Researcher: The target is a leucine-rich repeat domain-containing protein from Microcoleaceae, with this sequence: MSSLEPEITKTFTCFADWCLHKDSLSKEAKHTIDLLLEIAGTSDCEEADRILSNRTELDLSSNQITDISGLSPLANLTYLYLEDNQITDISGLSTLTNLTYFNLRYNQITDISGLSPFTNLTYLNLNYNQITDISGLSTLTNLTYLNLRDNQITDIGGLSTLTNLIKLILGNR

The starting design is a 75-residue minibinder: EVIRSTTILKDLDLEHIIDEDGRTEVEVPPLGAVAATLTVTETVVEDDDGEPAIEITYNYIDLDGNAQTLTIEVN

The two are predicted to dock like this:
């Protein structure tokens, strides 16, 4: 059997898997797992998994996070705050389709095509990122609040499908 | 009321929000054409960073005949 890749790193399916193998992760991924353990209030991976998997809200704002892949098993989340971090890639969150409230303010995101599956969102904050193309937002037809201020957007035609919008925040300072 | 094009809105390349030609159709950016605009108001507000912004509130009748409200904050 080839040993070119560790088998464990390919098939994490629950938070306990991430927790049990956290010392084999990159320092960026481990940082996020350690923050999650702090929130759970336990170092026991199975107990942390139970606590975190039952949460519907999670606030990880202002924690110098770059790697959010460890959040992928937390599929019951409906509110997620990731404001004021250093996130560039949100593709790892595609499993969190129950989100209704998502705050990504003050990050370094450029590509938001990965947001298209989040059709339950009613609130989305993308203020202070580096976004130019917002065509990925056209599926988010339940949005009532959208903040796109301080990005590099020049064409808002993709927002015409968002007929439930009540508040839209734009502008590039 | 008629939406006025202002220099503040030019930075966003918003669609026309002024009915300059007496057209019977009006537009609510970004949604485009609507059946009627009931009121459009502008106020100066403070954004999340404490800086001045313009808040534009559209009360309108959509193409299905329903009353709707959209507020756009621009700075």

How does it sit on the target?

Modeller: The structures and outcomes here are all predictions, with no experiment behind them. Residues numbered up to 75 are the binder's in what follows, and those above 100 are the target's.

The binder's sixth strand pairs with a target strand through backbone hydrogen bonds, from T71 to I166 and L168, and from E73 to L168 and L170. Salt bridges surround this pairing: E73 with R149 and K167, E55 with K167, D47 with R173, and D49 with R105 and R173. Among the nonpolar contacts, L70 rests against L165 and I166, while L14 and P30 meet I156.

Researcher: With that design as the reference, what does D49N do?

Modeller: Predicted binding is greatly reduced. In its loop, D49 pairs with two target arginines, though it also lies near the like-charged D150. Asparagine has a similar shape but no charge, and the variant cannot be placed reliably on the target. Losing the salt bridges plausibly contributes.

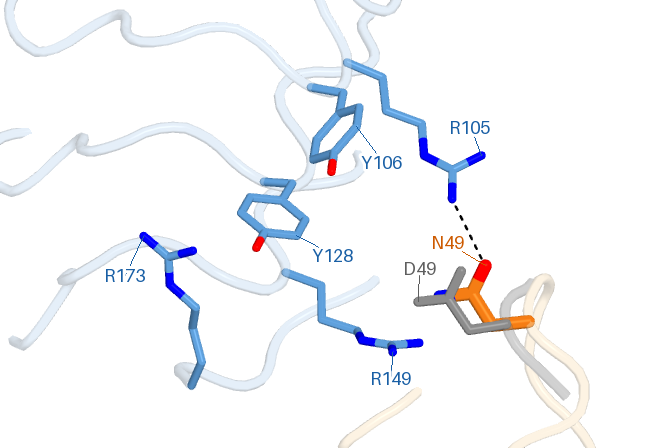
D49N beside target R105, Y128, R149 and R173, with the old side chain in gray, the new one in orange and target residues in blue. These views use one predicted model apiece and draw its polar contacts as dashes; the text counts only contacts that most of the models share.

Researcher: What about E73H with N75W?

Modeller: The pair is predicted to be severely damaging. It removes the carboxylate bridging R149 and K167, and puts a bulky ring at the binder's end, where N75 lies against R173. No dependable pose emerges, and the two effects cannot be separated.

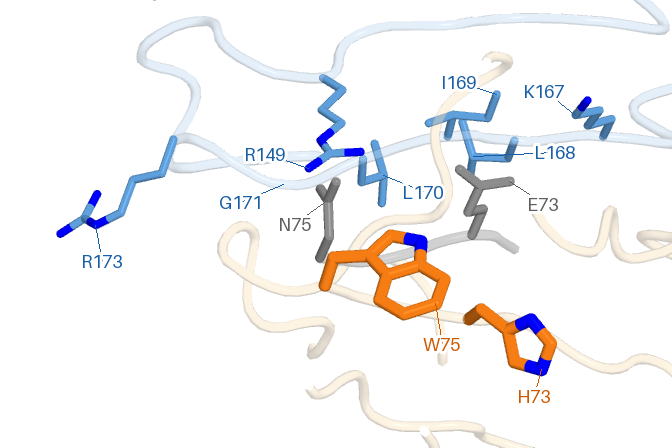
E73H and N75W with target R149, K167, I169 and R173.

Researcher: And D49Y with E73A?

Modeller: This is a much poorer predicted binder, with an uncertain placement. Neither tyrosine nor alanine can form the salt bridges of the acids they replace, which probably leaves the target's basic patch short of partners.

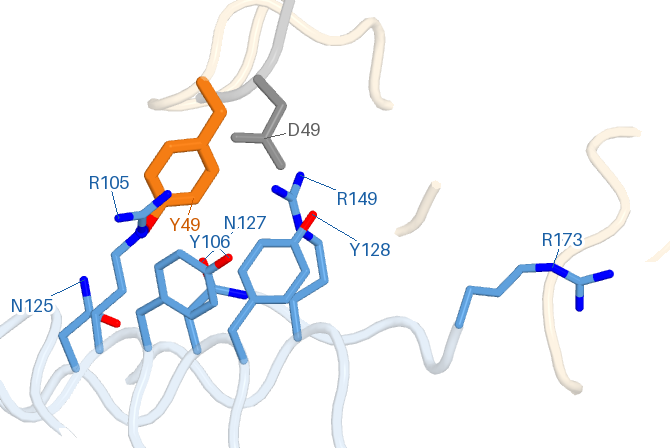
D49Y with target R105, Y128, R149 and R173.

Researcher: How does H16L with T43R fare?

Modeller: Predicted binding is greatly improved, and this variant becomes the reference. H16, on the second strand, has no stable contact, whereas L16 nestles against I153, T154 and I156 in a target loop. Position 43, on the fourth strand, has no lasting contact either way.

The binder also shifts. S5 gains a hydrogen bond to the I156 backbone, T7 meets I156 and L9 meets L162, while L12 leaves L170, and P30 and I72 leave L168. Leucine covering a largely nonpolar patch is an appealing explanation, but neither mutation is tested alone.

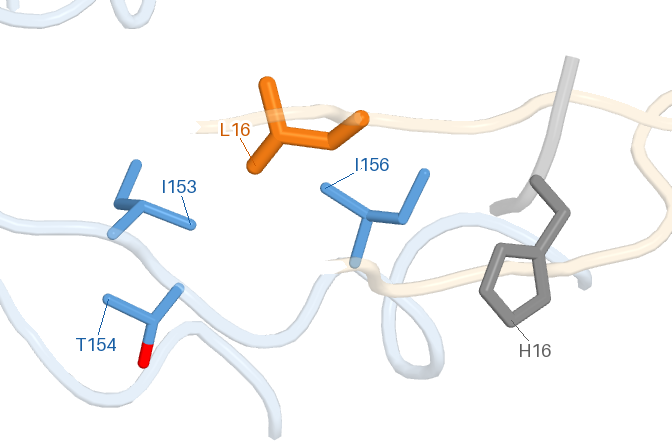
H16L with target I153, T154 and I156, the old binder being overlaid on the new pose.

Researcher: What happens with E73K on that background?

Modeller: It is predicted to be highly damaging. The glutamate pairs with R149 and K167, so lysine would bring a positive charge between two others. Lost attraction and added repulsion are likely reasons why no convincing pose remains.

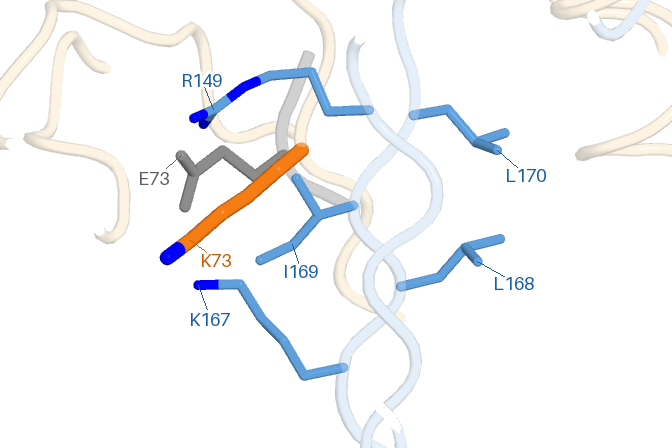
E73K overlaid on the earlier design's pose, with target R149, K167 and I169.

Researcher: What about D47N with T71I?

Modeller: That gives a better predicted binder, and both mutations carry forward. On the fourth strand, N47 still leans on R149 but gives up the aspartate's salt bridge to it. I71 keeps threonine's backbone bonds and its contact with K167. Elsewhere, S5 gains a hydrogen bond to D155, I72 returns to L168 and N75 meets R149, while E73 loses its bridge to R149.

Isoleucine favors strands and may suit the hydrocarbon stem of K167, although the gain cannot be assigned to either mutation. Evidently not every salt bridge is needed.

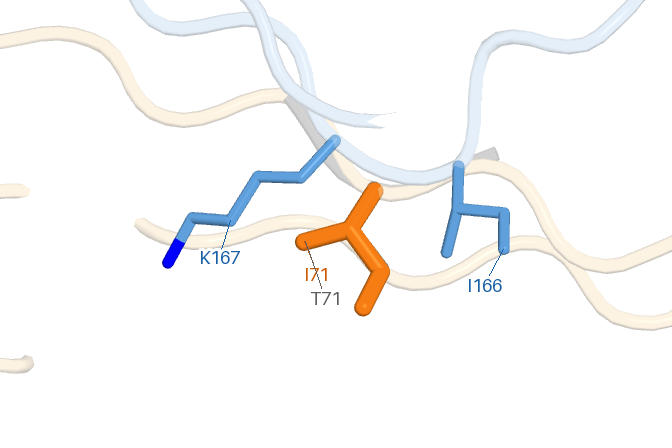
T71I with target I166 and K167.

Researcher: And D13R?

Modeller: It is predicted to be advantageous and joins the reference. Neither residue at this second-strand position holds a contact with the target. Elsewhere, packing is lost between L9 and L165, L16 and I153, and I72 and L168, so the contacts do not explain the gain.

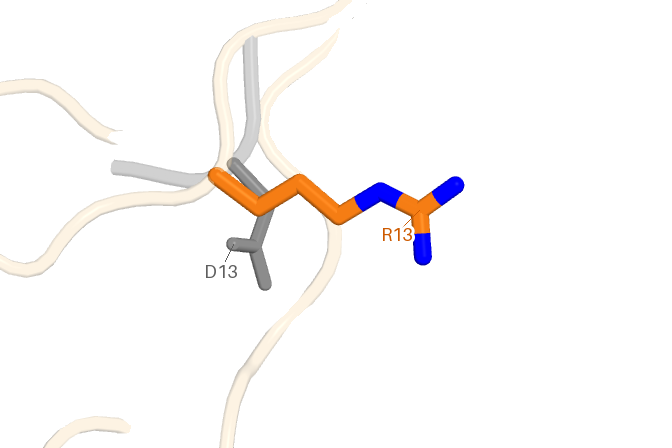
D13R, with no target residue near enough to draw.

Researcher: What do G22T and E73Y do together?

Modeller: Predicted binding falls sharply. G22, on the third strand, only grazes N172, while E73 in the current reference again bridges both R149 and K167. The variant has no trustworthy pose. A large neutral ring probably suits that charged site poorly, though replacing the glycine could also matter.

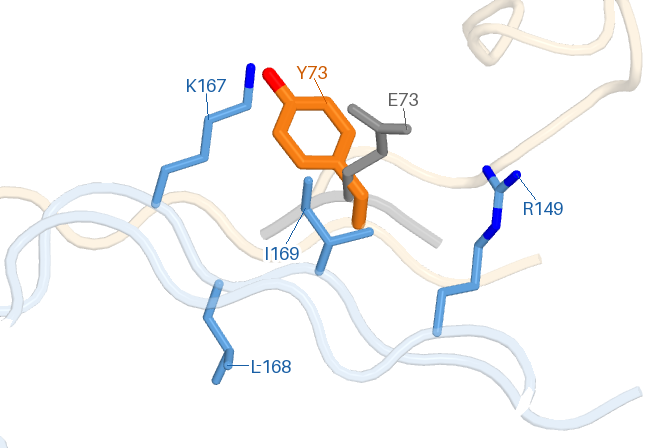
E73Y with target R149, K167, L168 and I169.

Researcher: How about R4N with E46L?

Modeller: This variant is a poorer predicted binder. The positions lie on the first and fourth strands, and neither engages the target consistently before or after, so the interface offers no explanation.

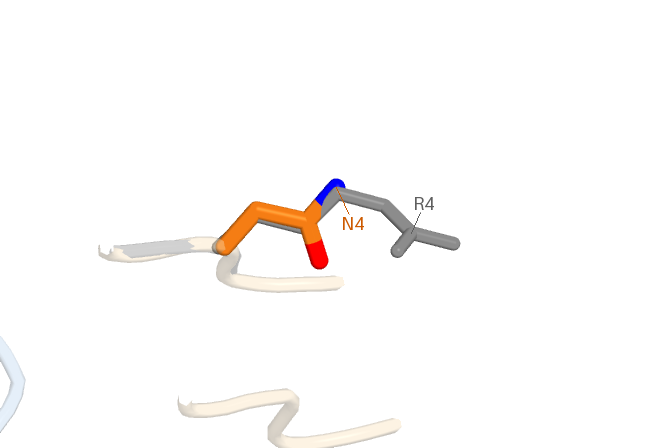
R4N in the paired variant, with no target residue within drawing range.

Researcher: And R4N alone?

Modeller: Predicted binding is again reduced, still without a stable contact at position 4. R4N is therefore enough to cause a loss, for reasons the contacts do not reveal. The effect of E46L alone stays unknown.

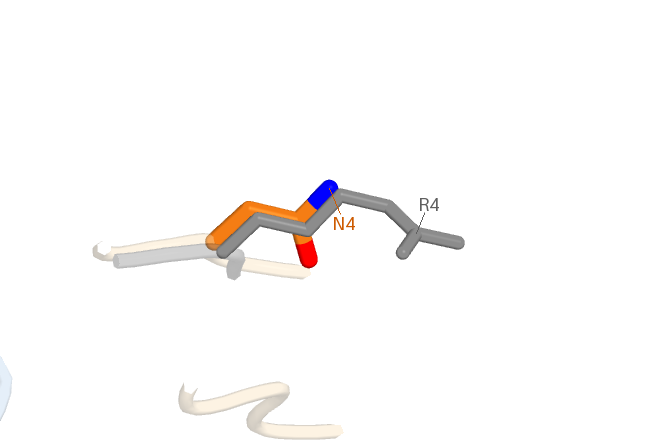
R4N alone, with no target residue close enough to show.

Researcher: What about S5R with D49L?

Modeller: The combination is predicted to be damaging. On the first strand, the small S5 hydrogen-bonds to D155 and the I156 backbone, whereas R5 merely brushes T154 and I156. D49 by now forms salt bridges with R105 and R149 and a hydrogen bond with Y128, and leucine trades these for packing against Y106 and Y128.

Other contacts rearrange, including a new hydrogen bond from D48 to N147, but apparently do not make up for the lost polar interactions. This variant does retain a pose, so an acid at 49 is not an absolute requirement for docking.

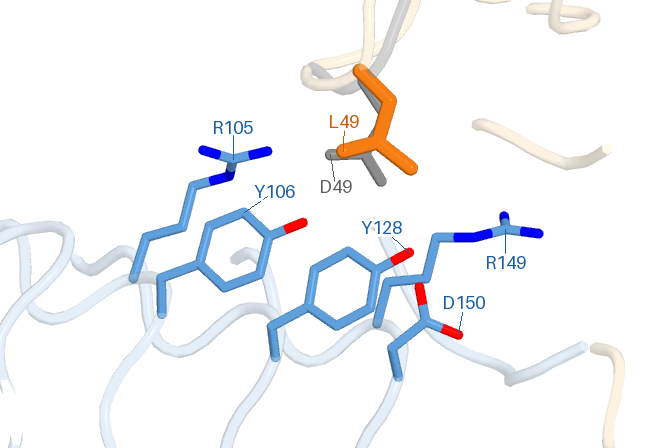
D49L with target R105, Y106, Y128, R149 and D150.

Researcher: What does I17Y do?

Modeller: It is predicted to be tolerated, with no real gain, so the reference keeps isoleucine. Although next to L16, neither side chain makes a lasting target contact. Neighbors in a strand usually point to opposite faces, which may explain the indifference.

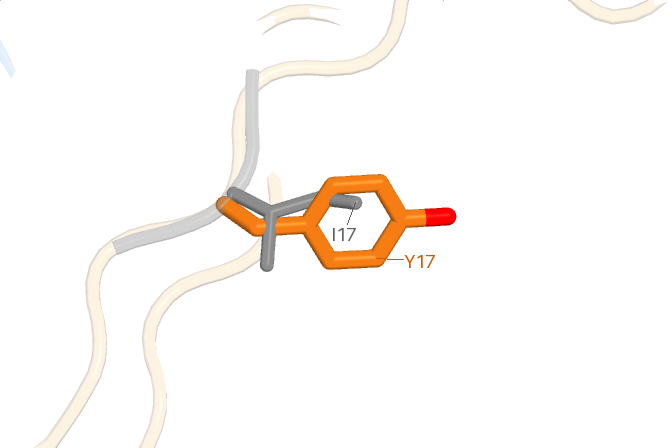
I17Y, with no target residue near enough to draw.

Researcher: And E42R?

Modeller: Predicted binding is essentially unchanged, and the reference stays. This fourth-strand position has no stable target partner with either charge. I71 loses its packing against I166, at no apparent cost.

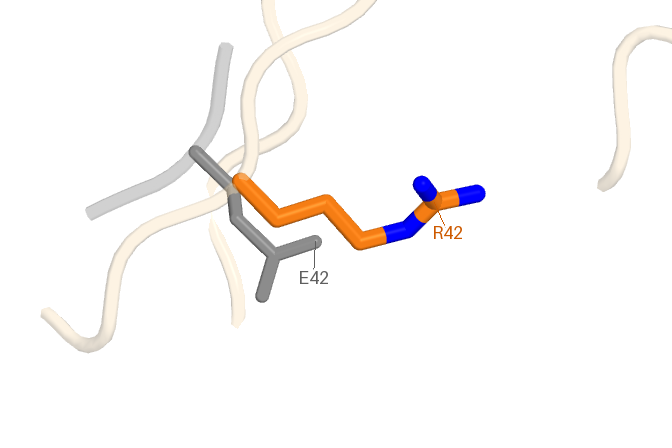
E42R, with no target residue within drawing range.

Researcher: How does E15P with D48I fare?

Modeller: It is a far poorer predicted binder, with no reliable pose. E15 only skims I156, and the loop residue D48 lightly touches R105, N125, N147 and R149. Proline may distort the second strand right beside L16, while isoleucine removes an acid near a basic, polar surface. Either could be responsible.

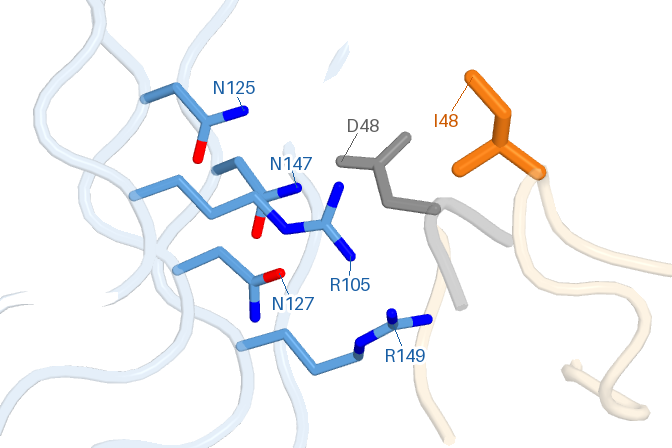
D48I with target R105, N125, N147 and R149.

Researcher: What about L70I with E73L?

Modeller: Predicted binding is strongly reduced. L73 retains the backbone bonds to L168 and L170 and the contact with I169, but loses the salt bridges and the packing against K167. I70 makes only glancing contact with L165 and I166, where leucine sits against L165, although L9 now reaches that residue. Strand pairing alone seems insufficient without suitable side chains along it.

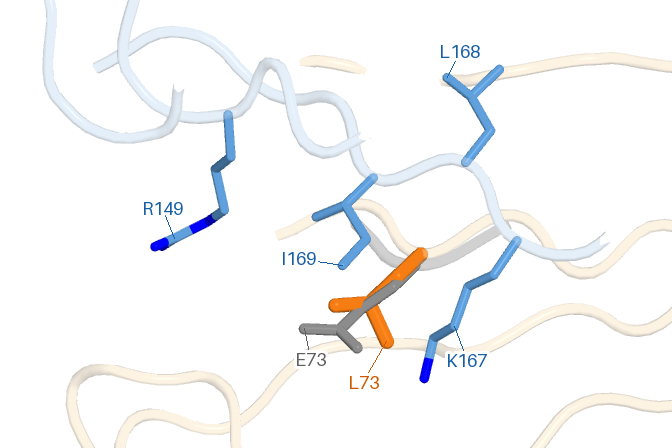
E73L with target R149, K167, L168 and I169.

Researcher: And L70Y?

Modeller: This mutation is predicted to be very damaging. Tyrosine keeps the contact with L165 and adds L168, while T24 gains packing against N172, so lost contacts do not account for the result. The larger, more polar ring may simply fit these leucines less well.

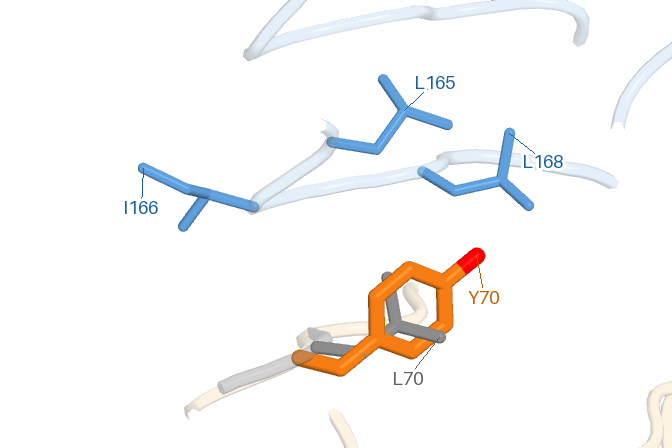
L70Y with target L165, I166 and L168.

Researcher: Which design comes out best overall?

Modeller: The one carrying D13R, H16L, T43R, D47N and T71I. It is a much better predicted binder than the start, with a confidently modelled interface. Its sequence is: EVIRSTTILKDLRLELIIDEDGRTEVEVPPLGAVAATLTVTERVVENDDGEPAIEITYNYIDLDGNAQTLIIEVN

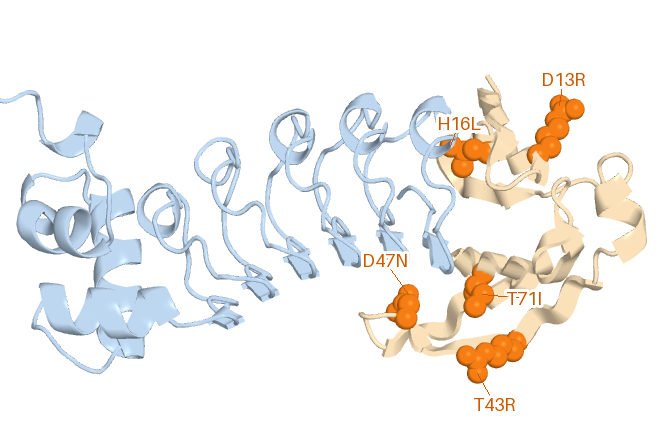
The final complex, with the target in pale blue, the binder in pale orange and side chains that differ from the start as orange spheres.

Researcher: So what does this target want from a binder?

Modeller: The predictions favor a strand that pairs with the backbone of target I166, L168 and L170 through binder positions 71 and 73, with leucine at 70 against L165 and isoleucine fitting at 71. They favor acids facing the basic patch: E73 for R149 and K167, D49 for R105 and R149, and, though never varied, E55 for K167. A neutral asparagine serves at 47.

Along the target's T154 to I156 loop, the preferred design offers packing from I3, T7, L16 and I18, with a small hydrogen-bonding serine at 5. Arginines at 4 and 13 are also favored, despite lacking stable contacts, while positions 17 and 42 accept the substitutions tried.

The predictions argue against replacing E73 or D49, since every variant that does so fares worse, and against tyrosine at 70. Proline at 15, isoleucine at 48 or 70, and arginine at 5 also warrant caution, though each appears only alongside another mutation.